Researcher: Which surface does this 63-residue minibinder cover on its target, the chloroplastic-like NADPH-dependent aldehyde reductase 1 from flowering plants?

The target sequence is: CFGNRHALKHMKEGSAIINTTSVTAYKGHLQLLDYASTKGAIVSFTRALALQLASKGIRVNGVAPGPIWTPLIPASFDNEDIESFGNDVLMKRAGQPIEVAPSYVFLACNHCSSYFTGQILHPNGGTLVNG

The starting binder is: MITIIIPPSDDIYEPVIEPNEDGTTVTVTVYRTDKNGRRSVFRYTVPLDEDEDSTVEISPADQ

Predicted starting complex, target first:
């Protein structure tokens, strides 16, 4: 919390801020309240920062990945959970890190995303969400 | 929440976020490619904590 406020004071025009949740997609925790609170907090925080920093020429966006294969998944789940990981999205599979990375590249690139601020990208394989 | 701050630059930044096997930290790896095609790699280990904000601020290209 304090680190974010310190970084905000010295940020320059042309900077880009990308917020992400790595909690539910990476740790494998699925508690409904935590999940909903995390999504709401990211949206609210991203919007507030975008409002505060727009006049400084700083874009603020976020990425909310769906289920993504990482080395942590096999280490964290038993075999039945691994076999079903990602089956509940429309694409019926988990994604790969290479399928999430382009969202960050896009938001980091001023030429690509100059008109994006306050927005969340959802590379999630078809979990239908607002925003 | 993990926050990545990209400085003003024409360089290409490719952030990658990976939870570590310890279950308590995340590694943020940022690849930077400059205009000459030279690549730099920055790695940061931050806590995996839904109630904490972790900010990864990428240094400008000339540092």
């Amino acid at each position: 919390c304090f680190g974010n406020r310190h970084a905000l004071k010295h940020m320059k025009e042309g900077s880009a801020i990308i917020n992400t949740t790595s909690v539910t997609a990476y740790k494998g925790h699925l508690q409904l309240l935590d999940y909903a609170s995390t999504k709401g907090a990211i949206v609210s925080f991203t919007r507030a920062l975008a409002l505060q920093l727009a006049s400084k020429g700083i874009r603020v966006n976020g990425v909310a990945p769906g289920p993504i294969w990482t080395p942590l998944i096999p280490a964290s789940f038993d075999n039945e959970d691994i076999e079903s990981f990602g089956n509940d999205v429309l694409m019926k599979r988990a994604g790969q890190p290479i399928e999430v990375a382009p969202s960050y590249v896009f938001l980091a690139c001023n030429h690509c995303s100059s008109y994006f601020t306050g927005q969340i990208l959802h590379p999630n394989g078809g979990t239908l969400v607002n925003g | 929440m993990i926050t990545i701050i990209i400085p003003p630059s024409d360089d290409i930044y490719e952030p990658v976020i990976e939870p570590n096997e310890d279950g308590t930290t995340v590694t943020v790896t940022v690849y930077r490619t400059d205009k000459n095609g030279r690549r730099s790699v920055f790695r940061y280990t931050v806590p995996l904590d839904e109630d904490e904000d972790s900010t990864v601020e990428i240094s400008p290209a000339d540092q």

Modeller: It covers the target strand from A16 to T20 and the helices and loops around it. The binder's first strand pairs with that strand through backbone hydrogen bonds, while its second lies against the target helix carrying Y104 and V105. Every structure and effect on binding here is computed, not measured.

Researcher: Are P7L and P15A together likely to make the binder stickier?

Modeller: No, it is predicted to be far less sticky than the parent, meaning the best design so far. In the parent, loop residue P7 grazes target G14 and S15, and P15, in the second strand, rests on target Y104. The candidate has no reliable placement. Losing both prolines may loosen the backbone, but their effects cannot be separated.

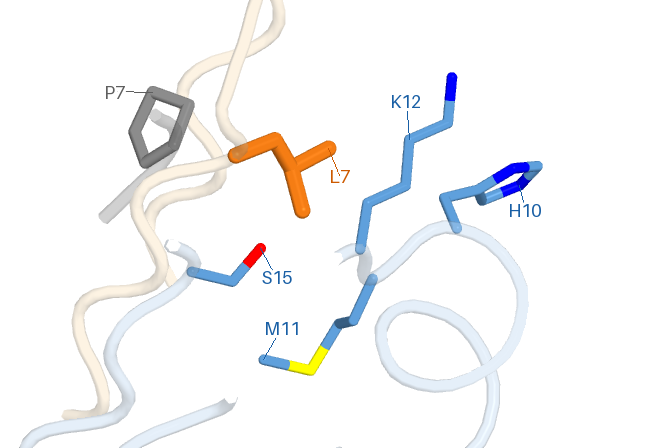
P7L near target H10, M11, K12 and S15, with the old side chain gray, the new one orange and target residues blue. Here and below, any dashes link polar atoms that lie close in one sampled model; the description keeps to bonds found in a majority of the models.

Researcher: Should I expect I2H with P15E to leave binding intact?

Modeller: Expect it to get worse. In the first strand, I2 lies against target T20 and pairs with its backbone, while P15 meets target Y104. Polar replacements may suit these contacts poorly, though where they would sit is uncertain.

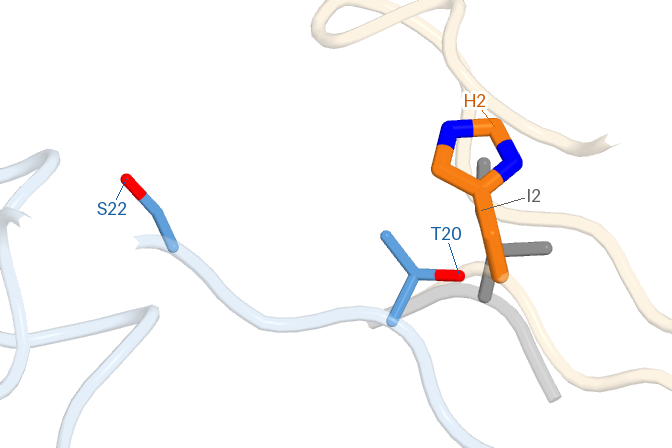
I2H beside target T20 and S22.

Researcher: Would I5M compromise the binder's hold?

Modeller: Yes, the predicted hold is far weaker. I5, in the first strand, nestles against target M11, and no dependable pose emerges with methionine. Both are hydrophobic, so isoleucine's branched, strand-favoring shape may be what matters.

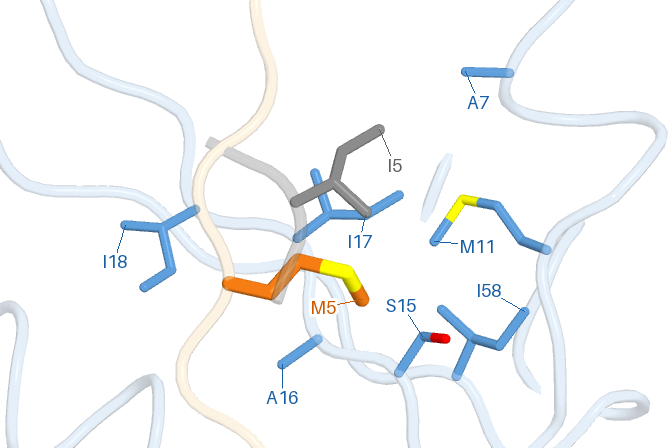
I5M laid onto the parent's pose, near target A7, M11 and I17.

Researcher: Does binding get worse or better with P19Y?

Modeller: Most likely neither, so the parent stays. P19, in the second strand, touches target T70 and L72; tyrosine keeps only T70. Elsewhere, binder P15 gains target V105 and binder D53 gains target C1, perhaps offsetting the loss.

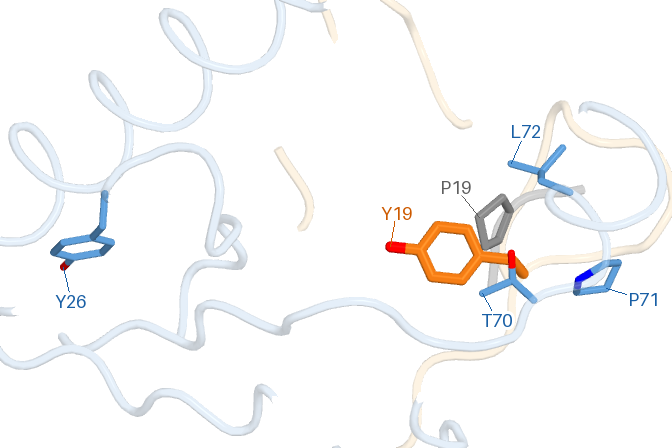
P19Y among target Y26, T70, P71 and L72.

Researcher: Is I6W with P7L likely to make the binder stickier?

Modeller: No, far less sticky in the prediction, with no clear bound arrangement. I6, in the first strand, pairs with the backbone of target A16 and fits against target A16 and A108. Tryptophan may be too bulky there, but the loop change P7L could also be responsible.

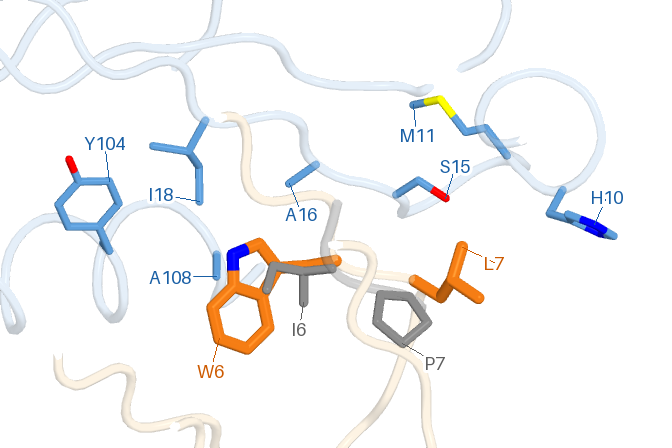
I6W and P7L near target M11, A16, I18 and A108.

Researcher: Should I expect I5T with Y13F to alter binding?

Modeller: Yes, it is predicted to worsen, and the pose becomes uncertain. Threonine offers target M11 less hydrophobic surface than I5 does. Phenylalanine removes the hydroxyl of Y13, a second-strand residue that skims target V105 and A108. Either could contribute.

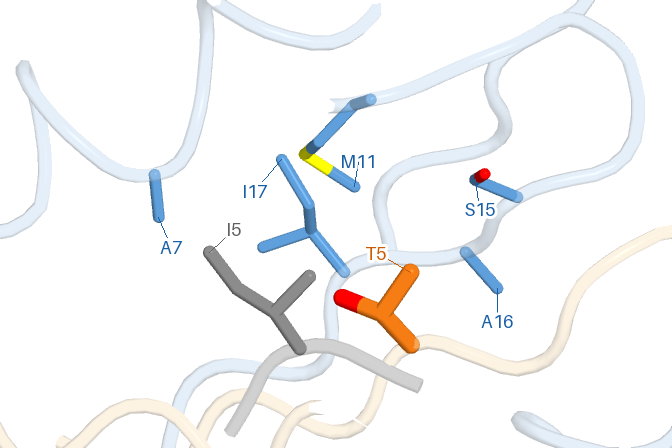
I5T near target A7, M11 and I17.

Researcher: Would Y13Q alone compromise the hold?

Modeller: Yes, a large loss is expected, and the candidate cannot be placed reliably. The light contact of Y13 with target V105 and A108 hardly explains that. Its ring might support the binder's own fold.

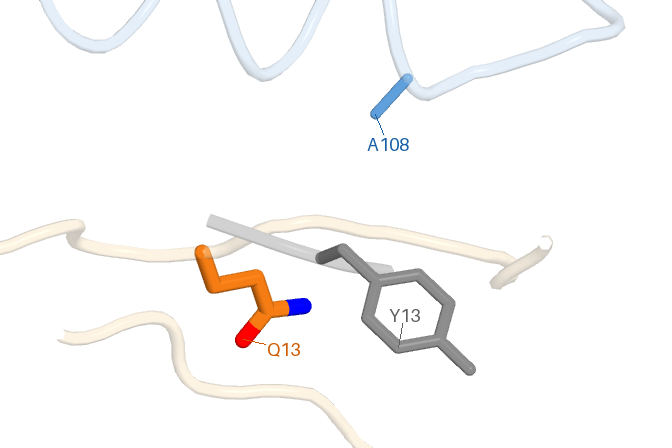
Y13Q laid onto the parent's pose, beside target A108.

Researcher: Is binding worse or better with P8L and E50Q?

Modeller: Far worse, the prediction says, with no trustworthy pose. Both sit in loops: P8 lies against target G14 and S15, while E50 only brushes target V23 and T24. Losing proline's rigidity is a plausible cause, but the lost charge cannot be excluded.

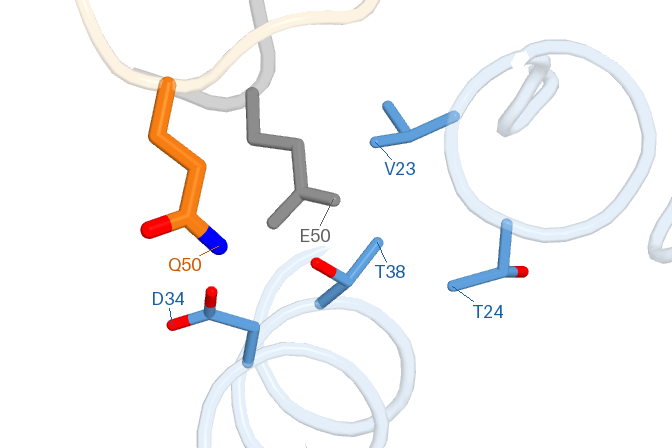
E50Q laid onto the parent's pose, near target V23, T24, D34 and T38.

Researcher: Are T3L and G23D likely to make the binder stickier?

Modeller: No, predicted binding is about unchanged, and neither is kept. In the first strand, leucine trades the hydrogen bond from T3 to target N19 for packing against target I17, N19 and F45. Loop residue G23 has no steady partner, whereas D23 meets target K27 and forms a backbone hydrogen bond to it. Binder P8 also gains target K12, while binder I4 loses target Y104. These shifts may cancel.

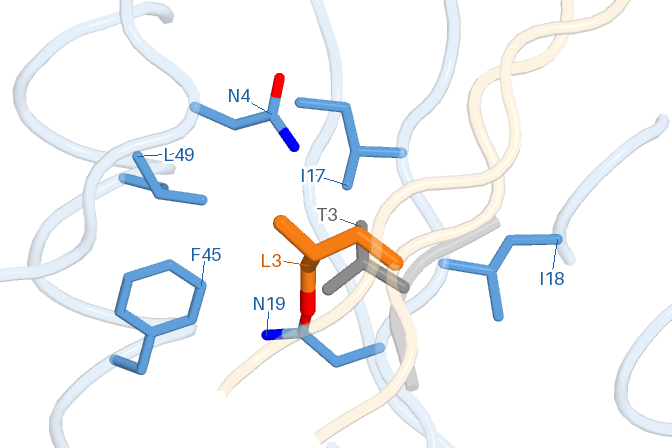
T3L among target I17, N19, F45 and L49.

Researcher: Should I expect P19M with D53L to leave binding intact?

Modeller: No, expect it to weaken. P19 sits against target T70 and L72, and loop residue D53 just reaches target C1 and N4. Methionine adds flexibility and leucine removes a charge, but without a settled pose the cause stays open.

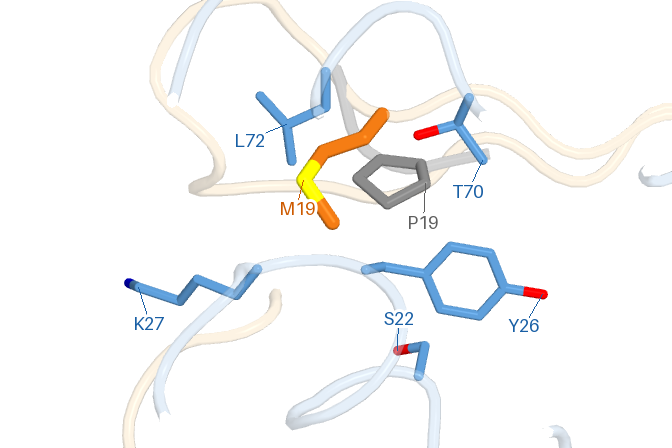
P19M laid onto the parent's pose, near target Y26, T70 and L72.

Researcher: Would I6P with E57D compromise the hold?

Modeller: Yes, severely in the prediction, leaving no credible placement. Proline lacks the backbone amide hydrogen used in strand pairing, so it may break the link from position 6 to target A16. E57, in the fifth strand, only grazes target A7 and H10, though shortening it may contribute.

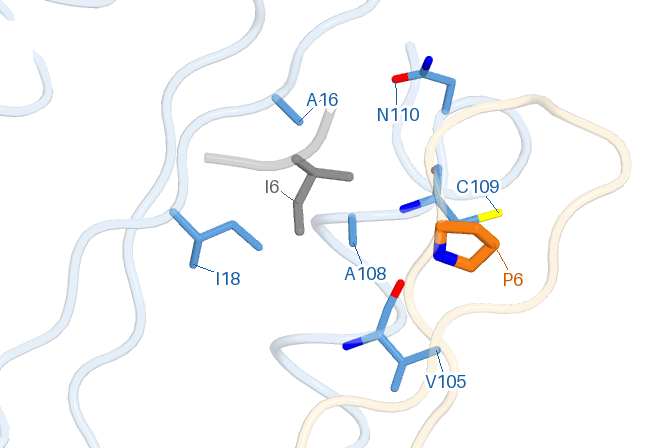
I6P laid onto the parent's pose, near target A16, I18 and A108.

Researcher: Does binding get worse or better with I6V alone?

Modeller: It is predicted to be far worse, and the pose is again unresolved. Valine suits strands and could still pair with target A16, but it is a carbon smaller. That suggests the fit against target A16 and A108 is sensitive to side-chain shape.

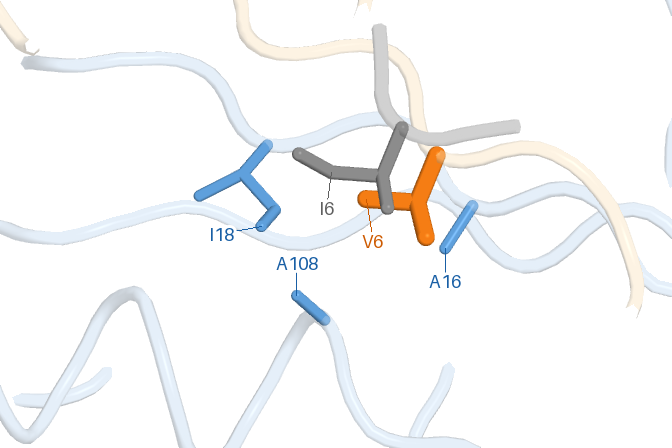
I6V beside target A16, I18 and A108.

Researcher: Is I17V likely to make the binder stickier?

Modeller: Yes, it is predicted to be stickier, and this candidate becomes the parent. Binder I17, in the second strand, touches target T20 and Y104. Valine keeps Y104 only, while binder E21 gains target A75. The smaller side chain may let the binder settle differently.

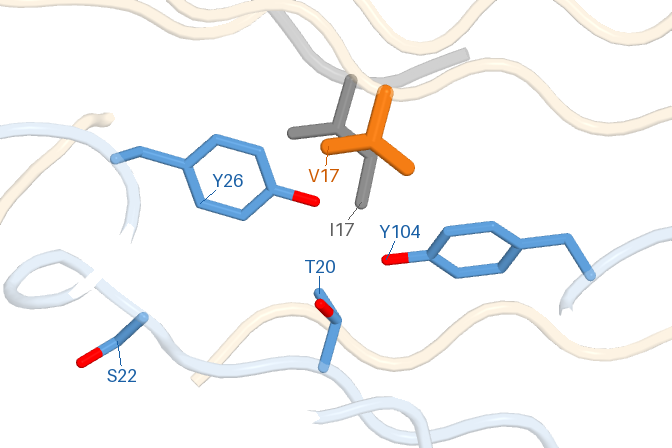
I17V among target T20, S22, Y26 and Y104.

Researcher: Should I expect L48D with D49S to alter binding?

Modeller: Yes, expect it to improve, and both changes carry forward. Loop residue L48 leans on target V23 and K27. Aspartate gives up K27 but stays against V23 and hydrogen-bonds to its backbone, which may suit a short acceptor better than a hydrocarbon. Position 49 has no steady contact either way, yet may share the credit. Binder P15 gains target V105, binder V17 gains target T20, and binder I4 loses target Y104.

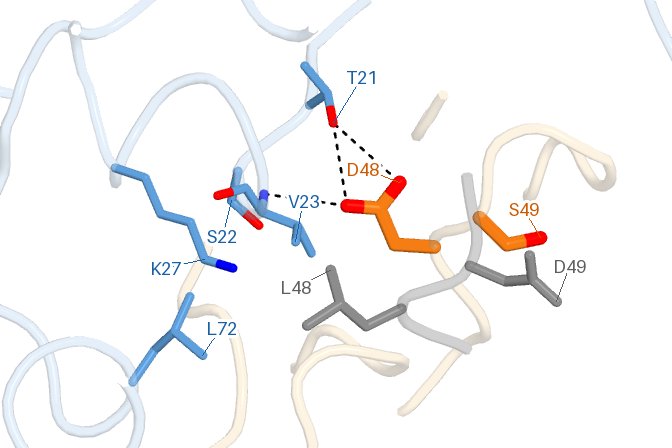
L48D and D49S near target S22, V23 and K27.

Researcher: Would going back with V17I compromise the hold?

Modeller: Unlikely; the modelled hold stays about the same, and the parent keeps valine. Both residues now touch target T20 and Y104, so valine's earlier advantage seems to depend on the surrounding sequence.

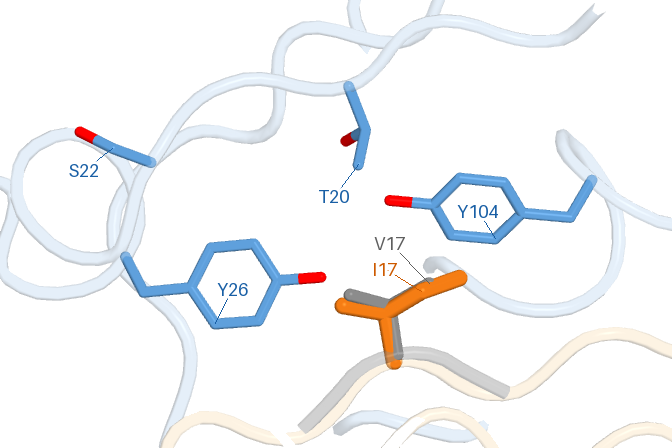
V17I among target T20, S22, Y26 and Y104.

Researcher: Is binding worse or better with T3M?

Modeller: Worse, by the prediction. In this parent, T3 touches target F2 and hydrogen-bonds to target N19. Methionine exchanges both for target I17 and F45, while binder I4 regains target Y104 and binder P15 loses target V105. Leucine also lacks the hydrogen bond but still touches N19, so leaving N19 altogether may be the cost. That comparison is loose, since leucine comes with G23D and a different parent.

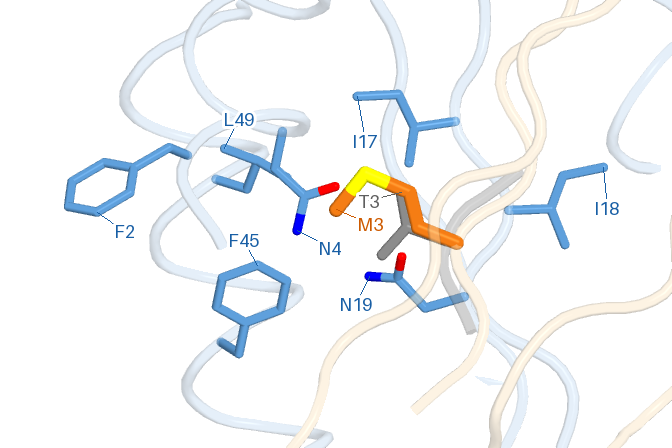
T3M among target F2, I17, N19 and F45.

Researcher: Is M1F likely to make the binder stickier?

Modeller: No, computed binding is about the same, so methionine stays. At the binder's tip, M1 lies against target N19, I42 and F45. Phenylalanine keeps these and adds target A41, while binder T55 loses its packing against target N4. This largely hydrophobic patch seems to accept either side chain.

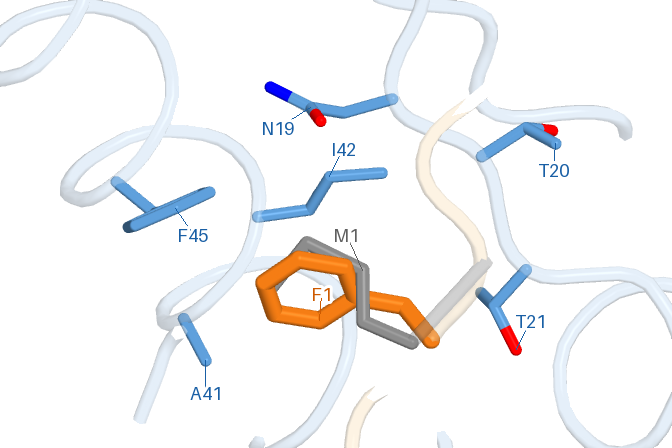
M1F among target N19, A41, I42 and F45.

Researcher: Should I expect S59P to leave binding intact, or change it?

Modeller: Expect a change for the better, and it is kept. Neither residue at this loop position steadily touches the target, so contacts do not explain the gain. Proline may stiffen the binder's tail.

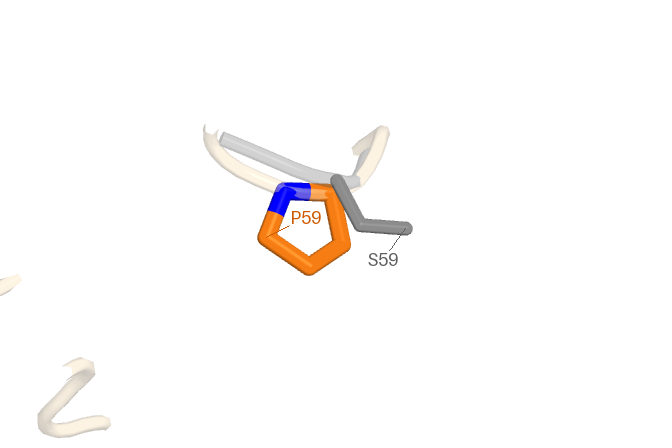
S59P, with no target residue close enough to be drawn.

Researcher: Which candidate ranks best overall?

Modeller: The one carrying I17V, L48D, D49S and S59P. Its predicted binding is far better than the start's, and its interface is modelled with confidence.

Its sequence is: MITIIIPPSDDIYEPVVEPNEDGTTVTVTVYRTDKNGRRSVFRYTVPDSEDEDSTVEIPPADQ

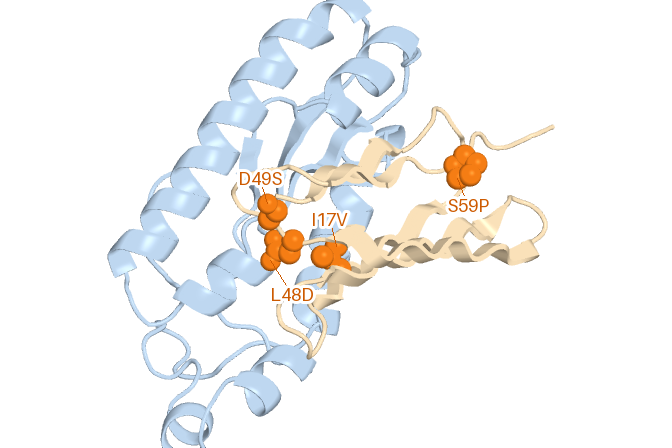
The whole final complex, with the target pale blue, the binder pale orange and side chains that differ from the start as orange spheres.

Researcher: What does this target want from a binder?

Modeller: The predictions favor a strand whose I2, I4 and I6 pair with the backbone of target T20, I18 and A16. Along it, they favor isoleucine at binder positions 5 and 6, threonine at 3 to hydrogen-bond with target N19, and methionine or phenylalanine at 1 against target I42 and F45.

In the second strand, they favor P15 and valine or isoleucine at 17 against target Y104, with tyrosine kept at 13. Among the loops, they favor proline at 59 and aspartate at 48, accompanied by serine at 49. In the best candidate, D48 hydrogen-bonds to target S22 and the backbone of target V23 and T24.

They argue against even conservative changes such as I5M and I6V, and against Y13Q and T3M. Replacing binder P7, P8 or P15 also looks risky, although that evidence comes only from paired changes.